User: How does this minibinder sit on its target, a bacterial NUDIX hydrolase?

Target: MTSRRSLSHRTAYSAGGVIYRIVATQIEVVLIATDRGERWGLPKGHVNRGETAEAAAVREIAEETGLEGVVERHLATIEYWFRSGASRIHKYVDLFLIRYVRGEVRPQTGEVDDARWFPLDEALRRVSFEREREVLLLAGQLLGRATDHS

Starting design: SEEENEEEEYLLIEALEHIERLLEEAIADLERLKADGGDNEIIIRLLARQIEEMEEAIAELKEMIREAASQ

Backbone model:
């Protein structure tokens, strides 16, 4: 008999972040599209066993967007609930501020529908989840202080 | 199954350990920003909100670990 307990609740732990660059004084960040292009969000993915959240964030951004970056700091831990079949998934996501180093953005075939740089103001309008918008606001404030020198 | 429960408990413990470390770092950042003086009020407020969310997540993870251990 292979009866399993009903999986009415499962947990997932992911990491990702706000990968940014400065272009002629404008902050640009990357969003990815999912759900057949209808949802825009921050790149993120599963933290592997034995992997730090920072390493996972950098790895997942590279996988999903083709971009290499360096973690500068933690921004937030956010949570969502969603359904997967008969289960509810409780997902915790650690999000970091990540400085772009190199690479040309390209969406990961078969995993995300699109990946693009946006000016920060446009990213704030496009992102689908309010908690991720809050993270983008914090990132923008932190970066605005760093670049507000003359 | 027992194997699935053990993997769920391991995941919960690992997530908790990561988030507890990140909370310590966030608190240190908040204290540094407060000590810096000047016009950090918006950033301090936003970071303090994230710290509150992390504290809630930690409390929830601890409860889920307790419940998993009792199964």
């Amino acid at each position: 008999m292979t009866s399993r307990r009903s999986l009415s609740h499962r947990t997932a732990y992911s990491a990702g972040g706000v990968i940014y660059r400065i272009v002629a004084t404008q902050i640009e960040v990357v969003l990815i599209a999912t759900d057949r292009g209808e949802r825009w969000g921050l790149p993120k993915g599963h933290v592997n066993r034995g992997e730090t959240a920072e390493a996972a964030a950098v790895r997942e951004i590279a996988e999903e967007t083709g971009l290499e970056g360096v973690v500068e700091r933690h921004l937030a831990t956010i949570e969502y609930w969603f359904r997967s079949g008969a289960s509810r998934i409780h997902k915790y996501v650690d999000l970091f501020l990540i400085r772009y180093v190199r690479g040309e953005v390209r969406p990961q075939t078969g995993e995300v529908d699109d990946a693009r740089w946006f000016p920060l103001d446009e990213a704030l309008r496009r992102v689908s989840f309010e908690r991720e918008r809050e993270v983008l606001l914090l990132a923008g404030q932190l970066l605005g202080r760093a670049t507000d020198h003359s | 199954s027992e194997e699935e429960n053990e993997e769920e408990e391991y995941l919960l413990i690992e997530a908790l350990e990561h988030i507890e470390r990140l909370l310590e770092e966030a608190i240190a950042d908040l204290e540094r920003l407060k000590a810096d003086g000047g016009d950090n009020e918006i950033i301090i407020r936003l970071l303090a909100r994230q710290i509150e969310e992390m504290e809630e997540a930690i409390a929830e993870l601890k409860e889920m670990i307790r419940e998993a251990a009792s199964q």

Expert: Its two helices lie across the target's strands and flanking helices. Helix 1 runs from target Thr11 and Tyr13 past His74 and Phe96, the connecting loop meets target Arg145, and helix 2 returns along target Leu138 toward Tyr92. All structures and binding outcomes here come from computation, not experiment.

User: What does E7T do? Binder Glu7, in helix 1, only grazes target Arg49.

Expert: The swap is predicted to impair binding. Threonine still brushes Arg49, but probably loses an attraction between opposite charges.

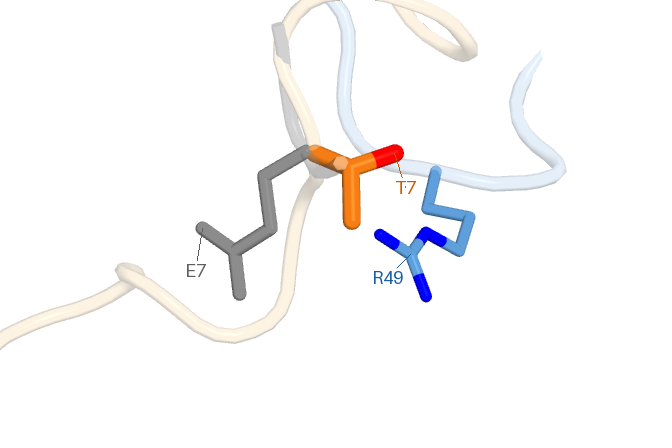
E7T beside target Arg49, with the old side chain gray, the new one orange and target residues blue. Dashes in these pictures mark polar contacts in a single prediction; a bond that most other predictions lack is treated as absent in the text.

User: And L11Q/L47N? Binder Leu11 rests on target Thr11, while Leu47 in helix 2 skims target Arg73 and Leu138.

Expert: This pair is predicted to impair binding severely, and no reliable pose emerges. Losing nonpolar surface may weaken the interface or the fold, but neither swap can be blamed individually.

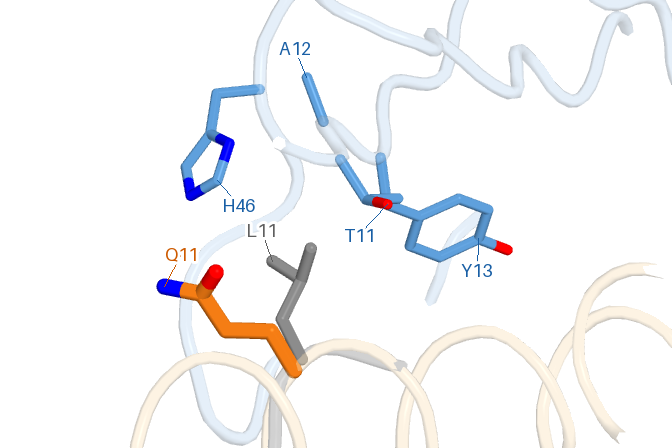
L11Q, laid onto the parent's pose, with target Thr11, Ala12, Tyr13 and His46.

User: What about E7L, at that light contact with target Arg49?

Expert: It is predicted to impair binding. Leucine hardly reaches Arg49, and binder Leu11 and Ile43 lose their packing on target Thr11 and Leu142, respectively. Both replacements remove the negative charge, which suggests it matters.

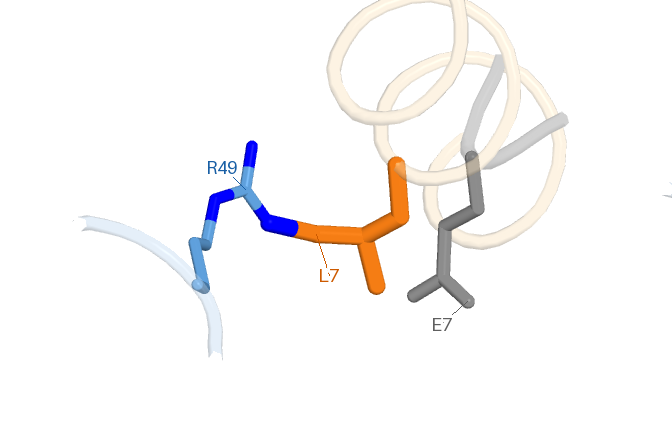
E7L beside target Arg49.

User: L22I alters a helix 1 leucine nestled against target His74, Asp94 and Phe96. How does it fare?

Expert: The mutant is predicted to impair binding sharply and has no dependable placement. Isoleucine branches close to the backbone, which may fit this patch poorly.

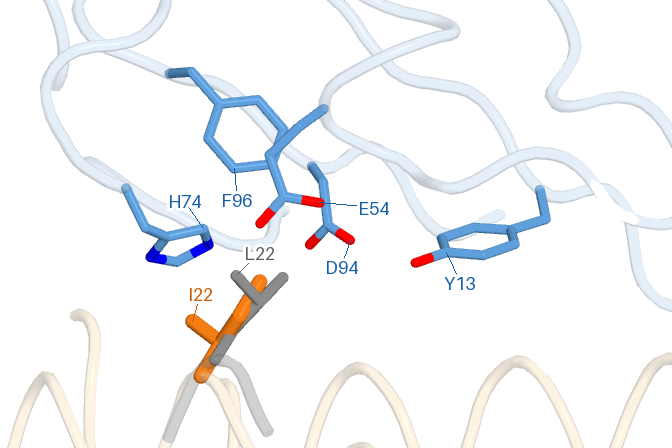
L22I with target Tyr13, Glu54, His74, Asp94 and Phe96.

User: And I43S? Binder Ile43, early in helix 2, lies against target Gln141, Leu142 and Arg145.

Expert: That is predicted to impair binding greatly, leaving the pose uncertain. Serine is probably too small and polar to cover this stretch of target helix.

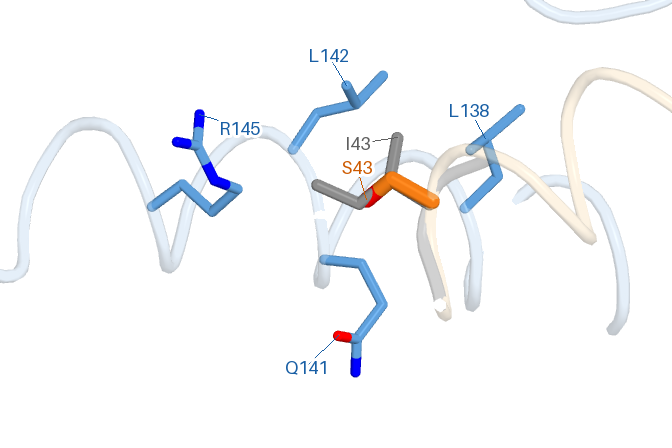
I43S, laid onto the parent's pose, with target Leu138, Gln141, Leu142 and Arg145.

User: How about D36N/M54L? The binder's loop Asp36 forms a salt bridge with target Arg145, and helix 2's Met54 touches target His74.

Expert: Together they are predicted to impair binding heavily, with no convincing arrangement of the complex. Asparagine lacks the charge and leucine lacks methionine's flexible reach, but this mutant cannot separate those effects.

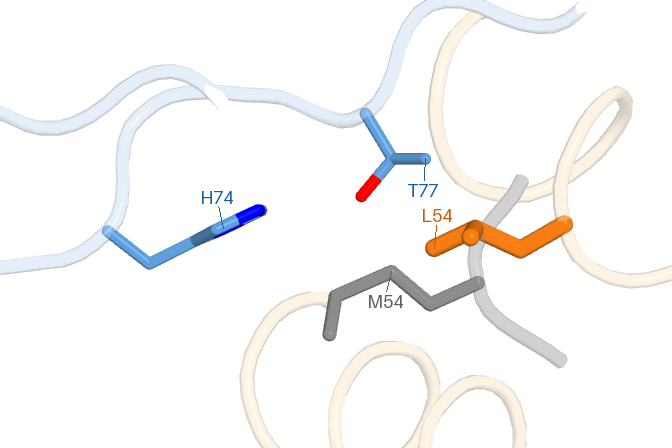
M54L with target His74 and Thr77.

User: What happens with E14K? Binder Glu14 hydrogen-bonds to the backbone of target Gly50.

Expert: The charge reversal is predicted to impair binding substantially. Lysine finds no lasting partner. Binder His18 gains hydrogen bonds to target Tyr13 and Asp94, but binder Glu8 and Leu11 lose contacts with target Thr11. Repulsion from nearby target Arg49 may shift the helix.

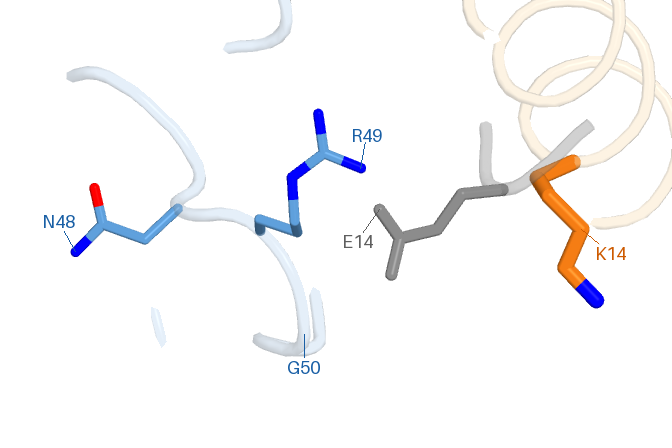
E14K with target Asn48, Arg49 and Gly50.

User: And L11F alone, where the binder's leucine meets target Thr11?

Expert: It is predicted to impair binding markedly. The ring reaches target Thr11 and Tyr13, and binder His18 gains hydrogen bonds, but binder Glu8 and Glu14 lose theirs to target Thr11 and Gly50. The extra bulk seems to displace this end of helix 1.

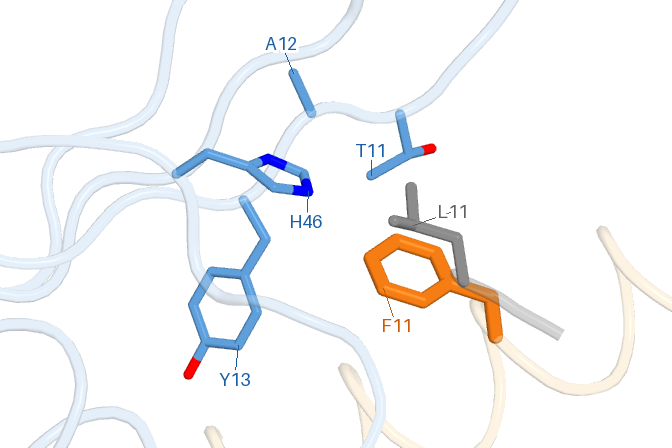
L11F with target Thr11, Ala12, Tyr13 and His46.

User: What about E53A? Binder Glu53, in helix 2, just brushes target Thr77 and Arg131.

Expert: This swap is predicted to improve binding, so the mutant becomes the parent. Alanine remains marginal to the interface. Binder His18 gains packing on target Thr52, while the binder's Leu11 packing and Glu14 hydrogen bond disappear. These contacts don't explain the gain, though alanine's preference for helices might contribute.

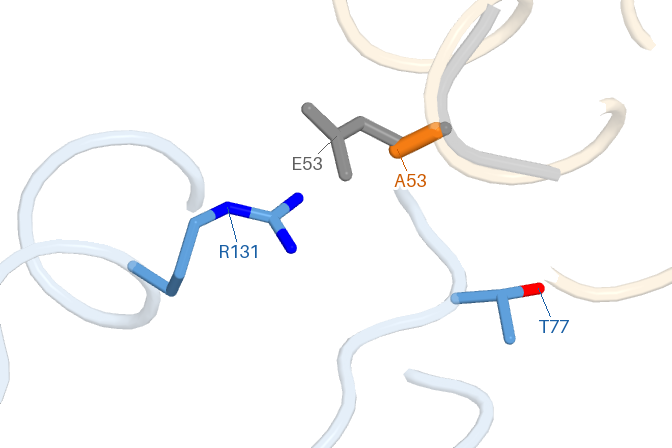
E53A with target Thr77 and Arg131.

User: And S1R/L46I? Binder Ser1 has no regular partner, and helix 2's Leu46 sits on target Leu137 and Leu138.

Expert: The combination is predicted to impair binding severely and yields no trustworthy pose. Disturbed packing against the target leucines is plausible, although the added arginine cannot be excluded.

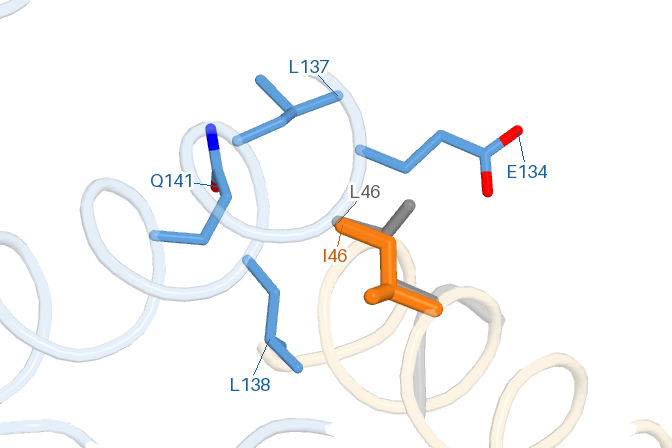
L46I, laid onto the parent's pose, with target Glu134, Leu137, Leu138 and Gln141.

User: How does R21D/R49N fare? Binder Arg21 in helix 1 and Arg49 in helix 2 form salt bridges with target Glu54 and Glu134, respectively.

Expert: This mutant is predicted to impair binding strongly, and its placement is unresolved. Neither replacement can keep its bridge, and aspartate may repel Glu54. Their separate costs are unknown.

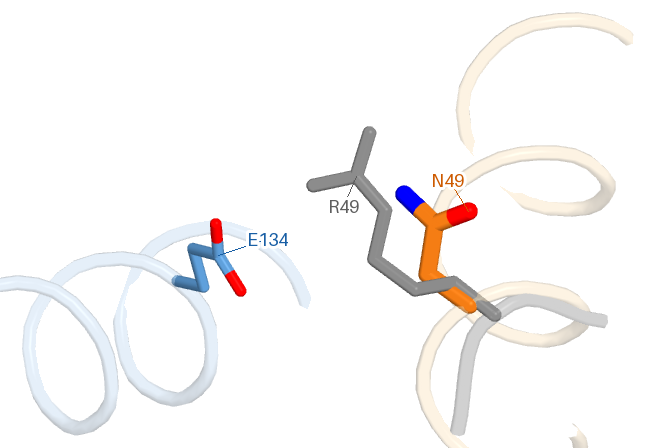
R49N beside target Glu134.

User: What does L22F do at the leucine touching target His74, Asp94 and Phe96?

Expert: It is predicted to improve binding and is carried forward. Phenylalanine keeps those partners and adds target Ala53 and Glu54. The binder's Leu11 packing and Glu14 hydrogen bond return, though some packing elsewhere is lost. A flat ring probably fills this patch better than leucine or isoleucine.

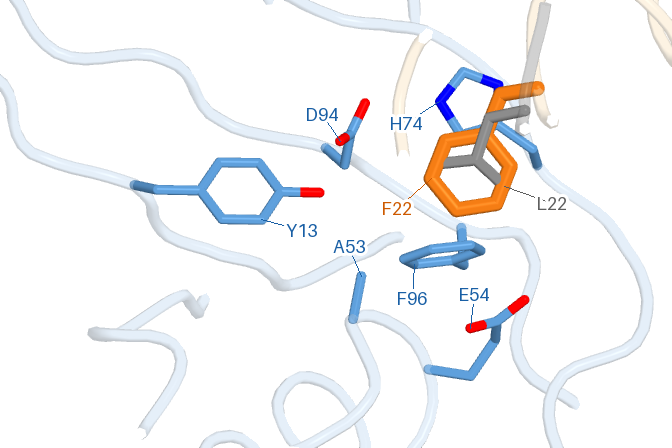
L22F with target Tyr13, Ala53, Glu54, His74, Asp94 and Phe96.

User: And D36E, at the loop's salt bridge to target Arg145?

Expert: Predicted binding is essentially unchanged, so the parent stays. Glutamate keeps the bridge, while binder Asn40 loses its hydrogen bond to Arg145. The extra length apparently offers nothing.

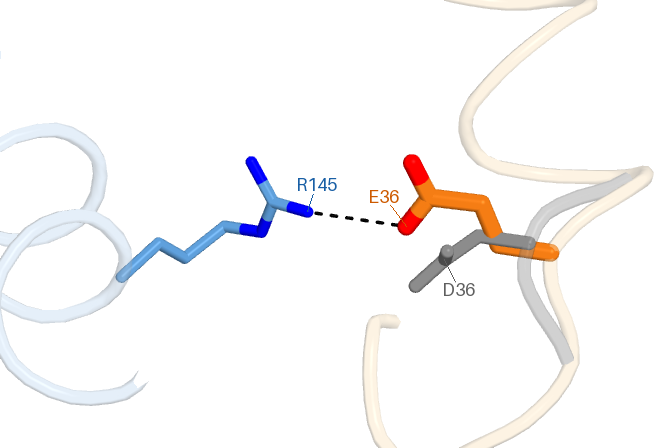
D36E beside target Arg145.

User: What about L11T/E14S? Binder Leu11 now touches target Thr11 and Tyr13, and Glu14 bonds to the backbone of target Gly50.

Expert: The pair is predicted to improve binding, making this mutant the parent. The new threonine rests on target Thr11 and Ala12, and the serine grazes target Tyr13. Binder Glu8 gains packing on target Arg10, while binder Tyr10 and His18 hydrogen-bond to the backbones of target Gly50 and Ala53, respectively. Smaller side chains may let helix 1 settle closer, but the credit cannot be divided.

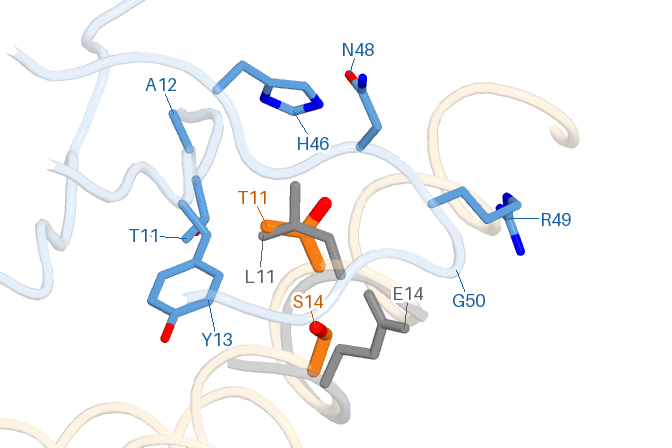
L11T/E14S with target Thr11, Ala12, Tyr13, Arg49 and Gly50.

User: And E60N? Binder Glu60, in helix 2, hydrogen-bonds to target Tyr92 and sits near the like-charged target Glu79.

Expert: Predicted binding holds about level, and the swap is not kept. Asparagine packs against Glu79 and hydrogen-bonds to it, and binder Met64 gains target His90. Losing the Tyr92 bond may offset the relief from repulsion.

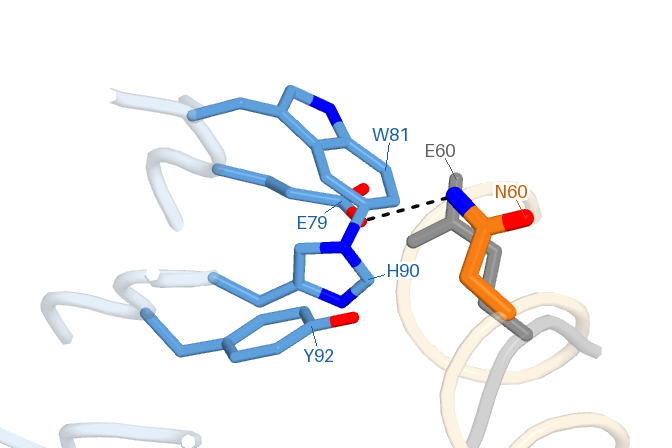
E60N with target Glu79, Trp81, His90 and Tyr92.

User: What does D36H do to the aspartate paired with target Arg145?

Expert: It is predicted to leave binding much the same, so the parent remains. Histidine makes no persistent contact, and binder Leu33 loses its packing on Arg145. The bridge appears dispensable here, hinting that M54L mattered more in D36N/M54L, although that parent differed.

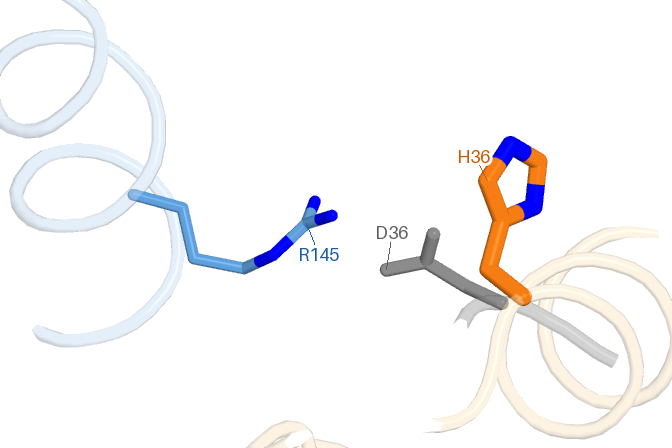
D36H beside target Arg145.

User: And D29Y/R49S? Binder Asp29, in helix 1, forms a salt bridge with target Arg73, as binder Arg49 does with target Glu134.

Expert: These swaps are predicted to impair binding greatly. The binder adopts a different pose, where neither new residue holds a stable contact. The bridges may help orient the helices, but neither is changed alone.

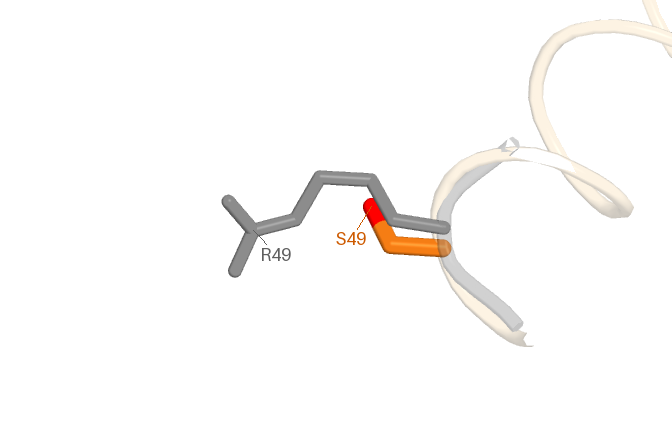
R49S, with the old binder laid onto the new pose and no target residue close enough to draw.

User: Which design comes out best?

Expert: The one carrying L11T/E14S/L22F/E53A. It is predicted to bind far better than the start, with a confidently modelled interface.

Final design: SEEENEEEEYTLISALEHIERFLEEAIADLERLKADGGDNEIIIRLLARQIEAMEEAIAELKEMIREAASQ

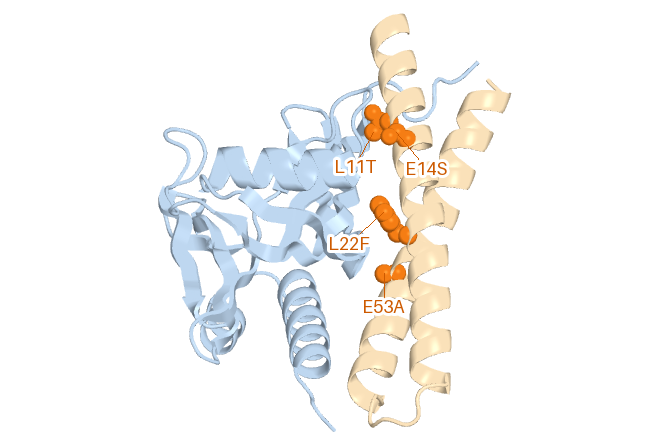
The whole final complex, with the target pale blue, the binder pale orange and side chains that differ from the start as orange spheres.

User: So what does this target want from a binder?

Expert: The predictions favor an aromatic ring at binder position 22, against target His74, Asp94 and Phe96, and hydrophobic Ile43 against the target helix bearing Gln141. Binder Leu46 and Met54 also seem worth keeping, though the evidence comes from paired swaps.

Along helix 1, they favor small residues together at 11 and 14, and glutamate at 7, which forms a salt bridge with target Arg49 in the final model. In helix 2, alanine is preferred to glutamate at 53. The salt bridges from binder Arg21, Asp29 and Arg49 look useful as a group, while positions 36 and 60 tolerate some change.

They disfavor a bulky ring at binder position 11, lysine at 14, isoleucine at 22, serine at 43, and removing salt bridges in pairs.